# A helical minibinder against flagellar assembly protein H

The target was flagellar assembly protein H from Candidatus Ornithocaccomicrobium faecavium, possibly a single domain of it.

Target sequence: MCNLSQGIVERGIAQGIERGIAQGMERGIAQGIEKGIAQGMERGIAQGVEKGAFSATLASLRRLIANAGMSAEQAMNVLEIPASERPRYLAAMN

Starting binder, 63 residues: TLREKLDRIIEETERELEELEAEVEPAAADEGPDPAIGVFAGEVPAYRQVLYRLRRLRDSLDD

Modelled complex:
């Protein structure tokens, strides 16, 4: 008599724990995916912003050199490129 | 002359900026999060800074 009702209670508790773990894992995965998408989107936008700014500036430097006859140094002075960034632009122009 | 060359470069840069601004507005309206928006968001202010500096240089030359 007691063994049957104890077995039912123990199975009910185990099923409740198993459901609680599954629900917690599902919610944790959903939050992790949502956070991961948000962080990936933020990083992708930030990388795009930096890349876009670099590309536009580099194109303008090349126009000044090719079409206005400026040296690379003169063009970078005109566009007020920070000293810390100048080696990067020089490398890209070759 | 340098002034004429600068005027031409300024016009080309203005054209590039106008095309970029025309692209960004429809793309933002049609789609949700789009990583390409980041590239345009970097290009637009960079071209605006270029224009500002080129116009300053041109204006410093004799008319």

The site was largely helical. It ran from a stretch rich in glycine and alanine, between the target's Met41 and Ser60, to a region containing its Arg63, Leu64, Val78, Leu79 and Glu80. The binder's second helix lay along much of this surface, while its first met the target from Arg63 to Ala68. All structures and binding outcomes here were computed, and none was measured.

## The first helix's outer surface and the second helix's binding face

Judged against the starting design, the E18A mutant's predicted hold on the target was neither firmer nor looser. Neither glutamate nor alanine at this first-helix position made steady contact with the target, so the lost charge had no evident partner. Glu18 stayed.

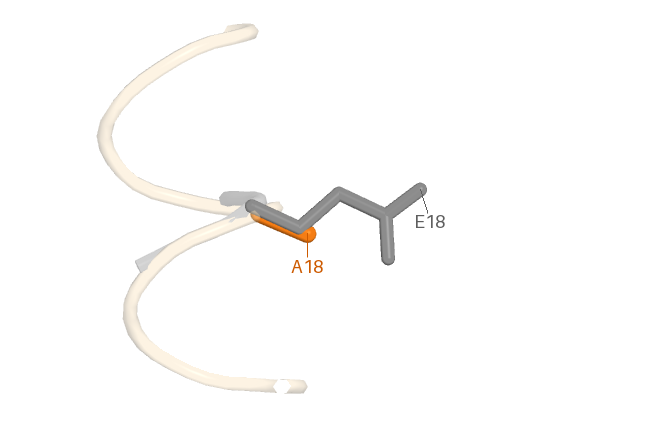
The E18A change, with no target residue near enough to draw; close-ups show old side chains in gray, new ones in orange and target residues in blue. Only one of the repeated predictions is pictured each time, with dashes for its possible hydrogen bonds; the text counts only contacts that most of the models share.

The mutant combining G42A and L54S was predicted to bind far worse, and it had no reliable pose. The binder's Gly42 had grazed the target's Val49, Gly52 and Ala53, while its Leu54 had rested on the target's Leu64. An added methyl group may have crowded the helices, or serine may have sacrificed hydrophobic packing. Neither change was kept.

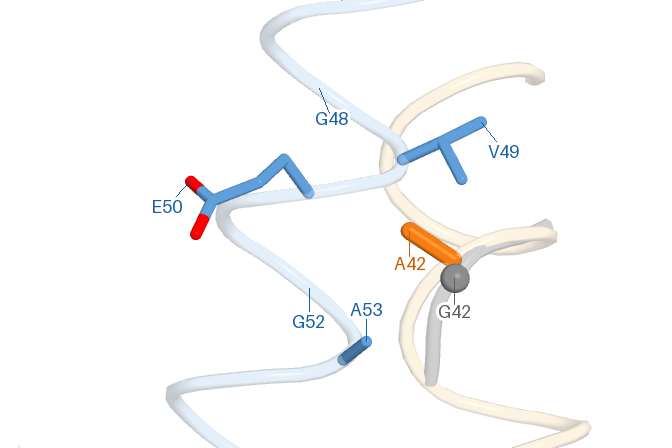
G42A, superimposed on the earlier design's pose, beside the target's Val49, Gly52 and Ala53.

The expectation for E43S was essentially unchanged binding. The binder's Glu43 had lain against the target's Gly52 and Ala56. Serine lost Ala56 but hydrogen-bonded to the backbone of Gly52, and the binder's Val39 gained a backbone hydrogen bond with the target's Gly48. Gains and losses may have balanced, and Glu43 remained.

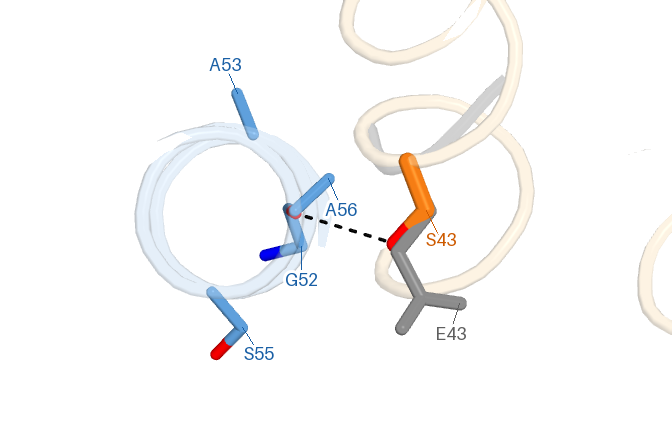
E43S beside the target's Gly52, Ser55 and Ala56.

Against the working design, still the starting sequence, R53I had about the same predicted hold. The binder's Arg53 had formed a salt bridge with the target's Glu80 and a hydrogen bond to the backbone of its Leu79. Isoleucine instead nestled against the target's Val78 and Leu79. The binder's Arg56 also lost its bridge to Glu80, while the Val39 backbone bond reappeared. Hydrophobic contact apparently could replace these polar links, but arginine was retained.

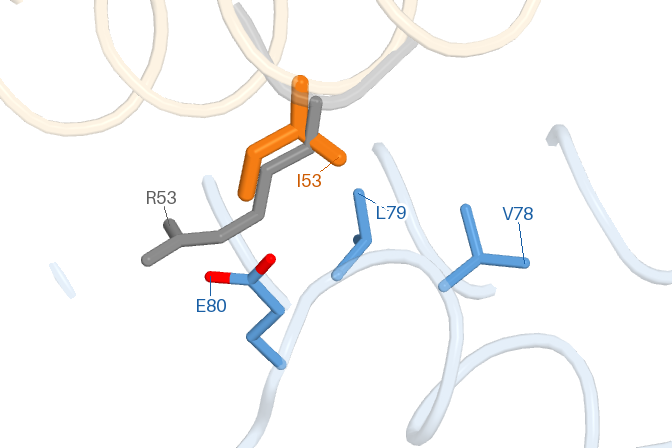
R53I beside the target's Val78, Leu79 and Glu80.

The mutant carrying L6I and E43Q was predicted to bind better, and it became the working design. The binder's Ile6, like leucine, only brushed the target's Leu64 and Met70, now reaching Ala68 too. Its Gln43 preserved contact with the target's Gly52 and Ala56 and added a hydrogen bond to Ser55. A neutral amide plausibly suited this uncharged patch, although neither change was tested alone.

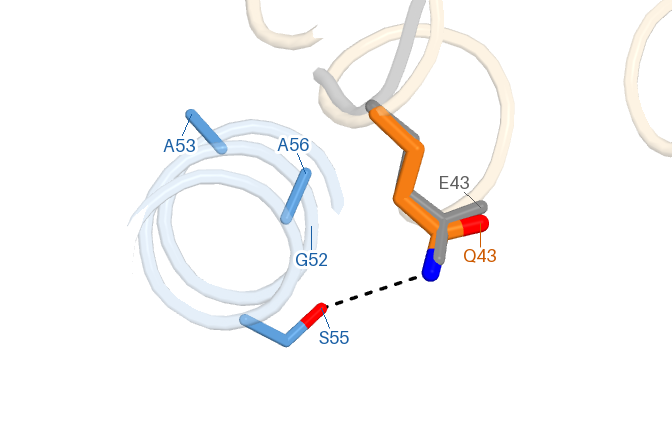
E43Q beside the target's Gly52, Ser55 and Ala56.

## Around the target's Arg63, Ala68 and Leu79

Together, I9W and R53Y were expected to weaken binding severely, and no dependable pose emerged. The binder's Ile9 had fitted against the target's Arg63, Leu64 and Asn67, where tryptophan may have been too bulky. Tyrosine removed the charge at binder position 53, but isoleucine had done so harmlessly, so any fault there more likely lay in its ring. Both were discarded.

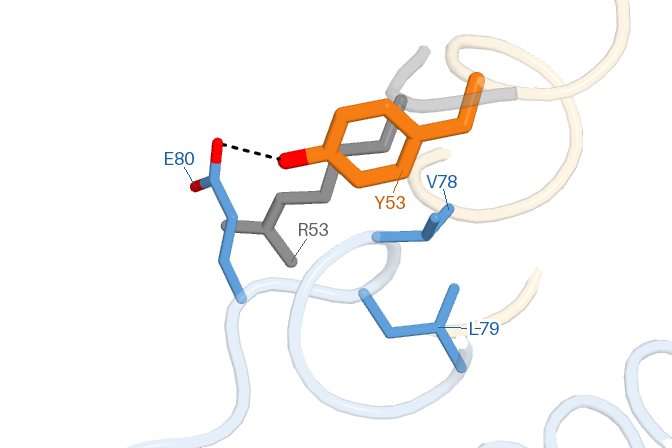
R53Y with the target's Val78, Leu79 and Glu80.

Compared with the working design, K5A had a looser predicted hold and was dropped. Both lysine and alanine at this first-helix position touched the target's Ala68, so the contacts left the loss unexplained.

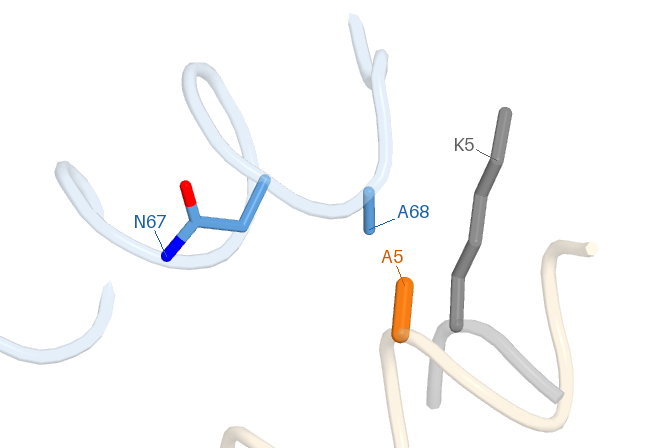
K5A near the target's Asn67 and Ala68.

The L20T mutant was predicted to bind better and became the working design. Neither residue at this first-helix position steadily touched the target. An effect on the binder's own fold was possible, but the contacts offered no explanation.

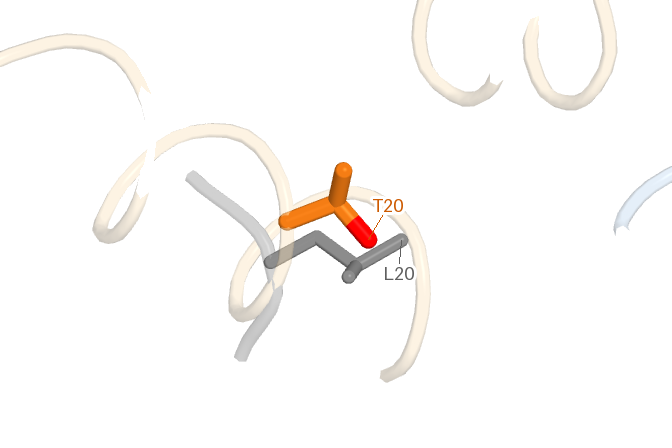
L20T, with no target residue close enough to draw.

The expectation for Q43S with R53N was weaker binding, and neither was adopted. The binder's Ser43 bonded to the backbone of the target's Gly52 but gave up glutamine's packing and its bond to Ser55. The binder's Asn53 kept the hydrogen bond to the target's Leu79 backbone but lost the Glu80 salt bridge. Unlike isoleucine, it offered little hydrophobic surface in exchange. Either shortening could have contributed.

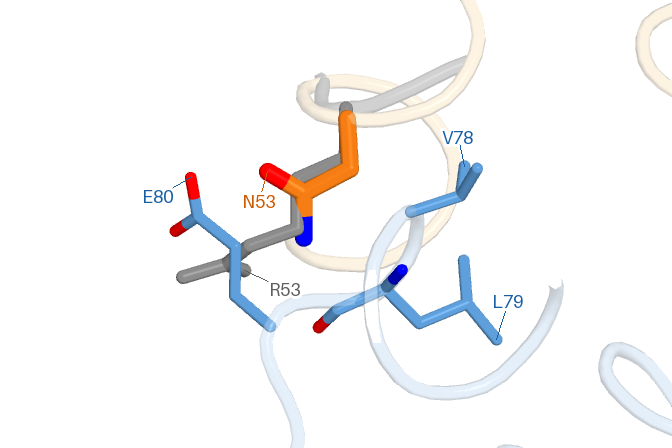
R53N beside the target's Val78, Leu79 and Glu80.

## The acidic pair and the target's long helix

Judged against the working design, the E12Y, P35R and L54V mutant had a far looser predicted hold and was set aside. The binder's Tyr12 hydrogen-bonded to the target's Arg63, but the salt bridges from both Glu12 and Glu16 were gone. Its Val54 only skimmed the target's Leu64, on which leucine had rested. Its Arg35 reached the target's Gln47, where proline had made no steady contact. That gain apparently could not offset the losses, though no single cause was isolated.

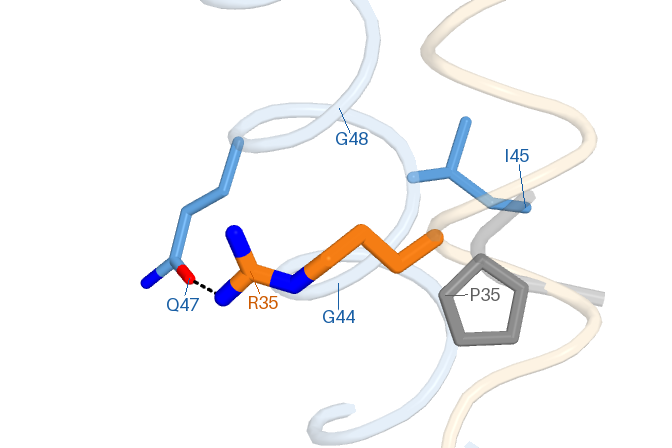
P35R near the target's Gly44, Ile45 and Gln47.

The mutant with E16P and A46E was predicted to bind far worse and was not kept. Proline cost binder position 16 its salt bridge to the target's Arg63 and, lacking a backbone NH, probably disturbed the first helix. The binder's Glu46 retained alanine's contact with the target's Ala53 and hydrogen-bonded to Thr57, but may have buried a charge with no counterpart.

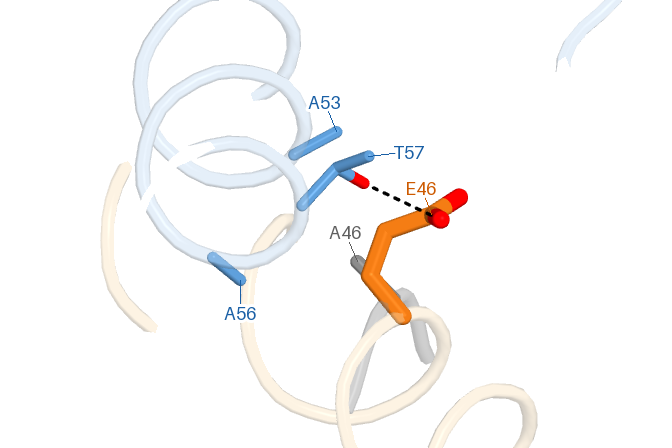
A46E facing the target's Ala53, Ala56 and Thr57.

D34S was expected to leave binding about the same. In the binder's loop, aspartate had made no steady target contact, and serine merely grazed the target's Ile45. The working design kept Asp34 at this stage.

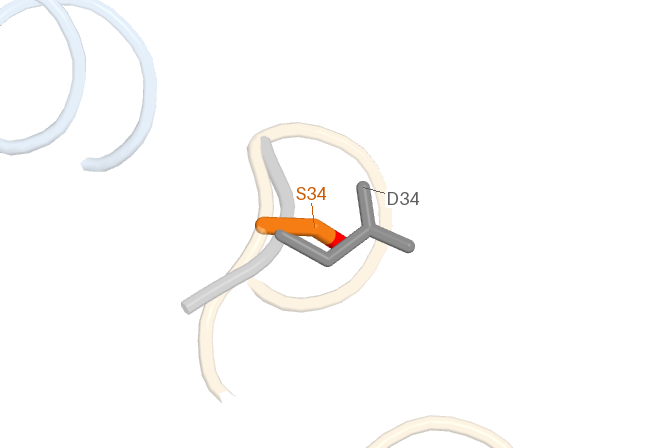
D34S, with no target residue within drawing range.

Relative to the working design, the L2M and A46D mutant's predicted hold was far looser, and both changes were dropped. The binder's Met2 leaned more fully on the target's Ala68 than leucine had. Its Asp46 touched the target's Ala53 and Ala56 and hydrogen-bonded to Thr57. This echoed Glu46, suggesting that new hydrogen bonds did not repay the cost of stripping water from an acid, although each acid had arrived with another change.

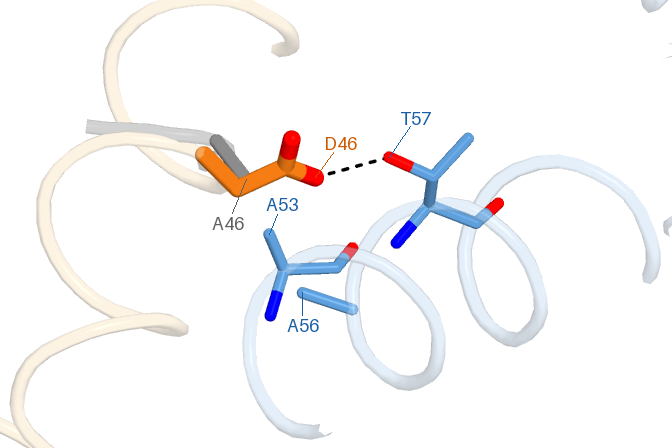
A46D facing the target's Ala53, Ala56 and Thr57.

The mutant combining D7S, D34S and V39Y was predicted to bind better and became the working design. The binder's Val39 had touched the target's Gly48, whereas Tyr39 spread across Lys51, Gly52 and Ser55, hydrogen-bonding to the serine as the binder's Gln43 lost that bond. Nearby, the binder's Pro35 settled on the target's Gly44, and its Pro33 left Met41.

A flat ring can cover the backbone that glycine leaves exposed, which made tyrosine the likeliest contributor. It was not tested alone, but binder position 7 made no steady target contact, and D34S by itself had been neutral.

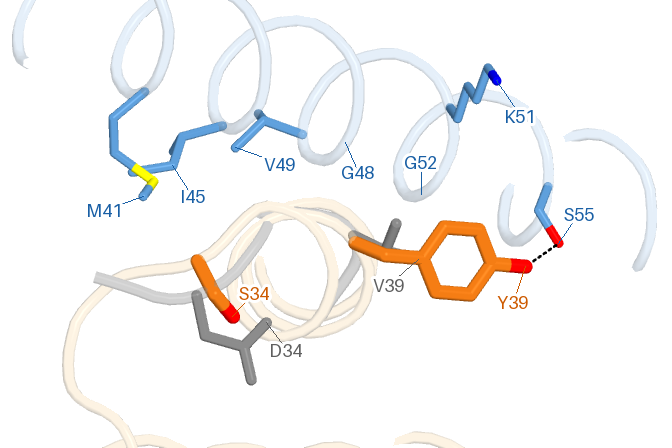
V39Y and D34S along the target's Met41, Ile45, Lys51, Gly52 and Ser55.

The expectation for E16M with G42Q was much weaker binding, and neither was retained. Methionine lost the binder's Glu16 salt bridge and scarcely reached the target's Arg63. The binder's Gln42 pressed on the target's Val49, where glycine had allowed a close approach. As with G42A, crowding was plausible but unproven.

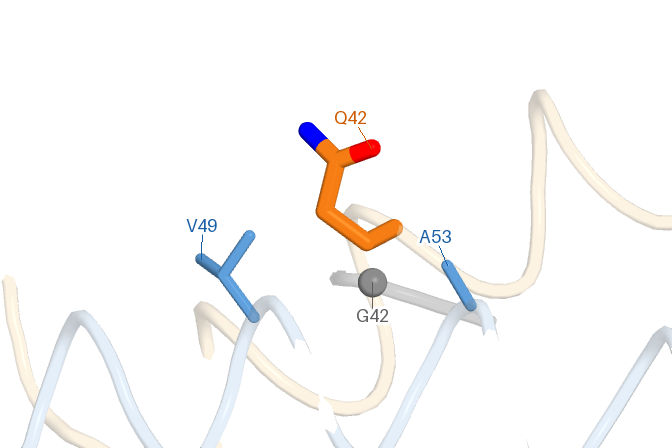
G42Q beside the target's Val49 and Ala53.

Judged against the working design, Y52E left the predicted hold much as it was. Neither side chain at this second-helix position steadily engaged the target, and the binder's Tyr52 stayed.

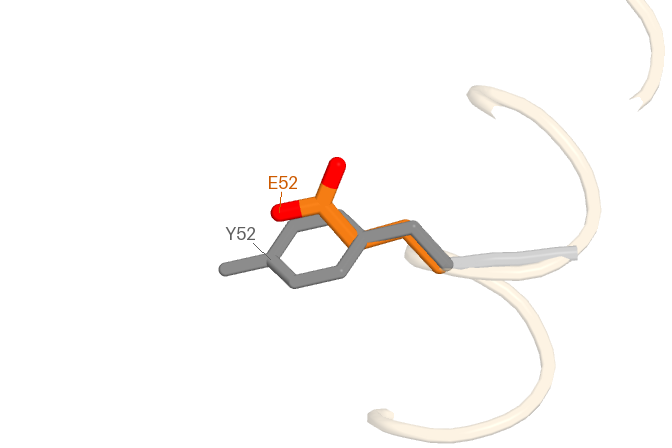
Y52E, with no target residue near enough to show.

## The interface as a whole

The best design carried L6I, D7S, L20T, D34S, V39Y and E43Q. It was predicted to bind far better than the starting design, with a confidently modelled interface.

Final binder: TLREKISRIIEETERELEETEAEVEPAAADEGPSPAIGYFAGQVPAYRQVLYRLRRLRDSLDD

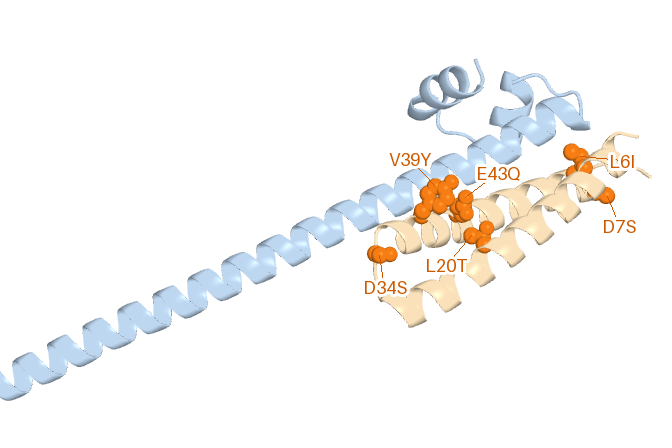
The final complex, with the target in pale blue, the binder in pale orange and side chains that differ from the start as orange spheres.

Along the target's glycine-rich helix, the predictions favored small binder residues at the closest approach, Gly42 and Ala46, with the larger, uncharged Tyr39 and Gln43 covering the surface around the target's Gly52. Further along, the binder's Ile9, Val50, Leu54 and Leu57 supplied hydrophobic contact with the target's Leu64, Val78 and Leu79, and its Tyr47 covered the target's Ala56. The favored design also kept Lys5, and the acidic Glu12 and Glu16 opposite the target's Arg63. Binder position 53 accepted arginine or isoleucine, and Thr20 helped without direct contact.

The predictions argued against shortening the binder's Lys5. More tentatively, because these changes came in combinations, they disfavored a side chain at binder position 42, an acid at 46, a smaller residue at 54, large rings at 9 and 53, and loss of the acids facing the target's Arg63.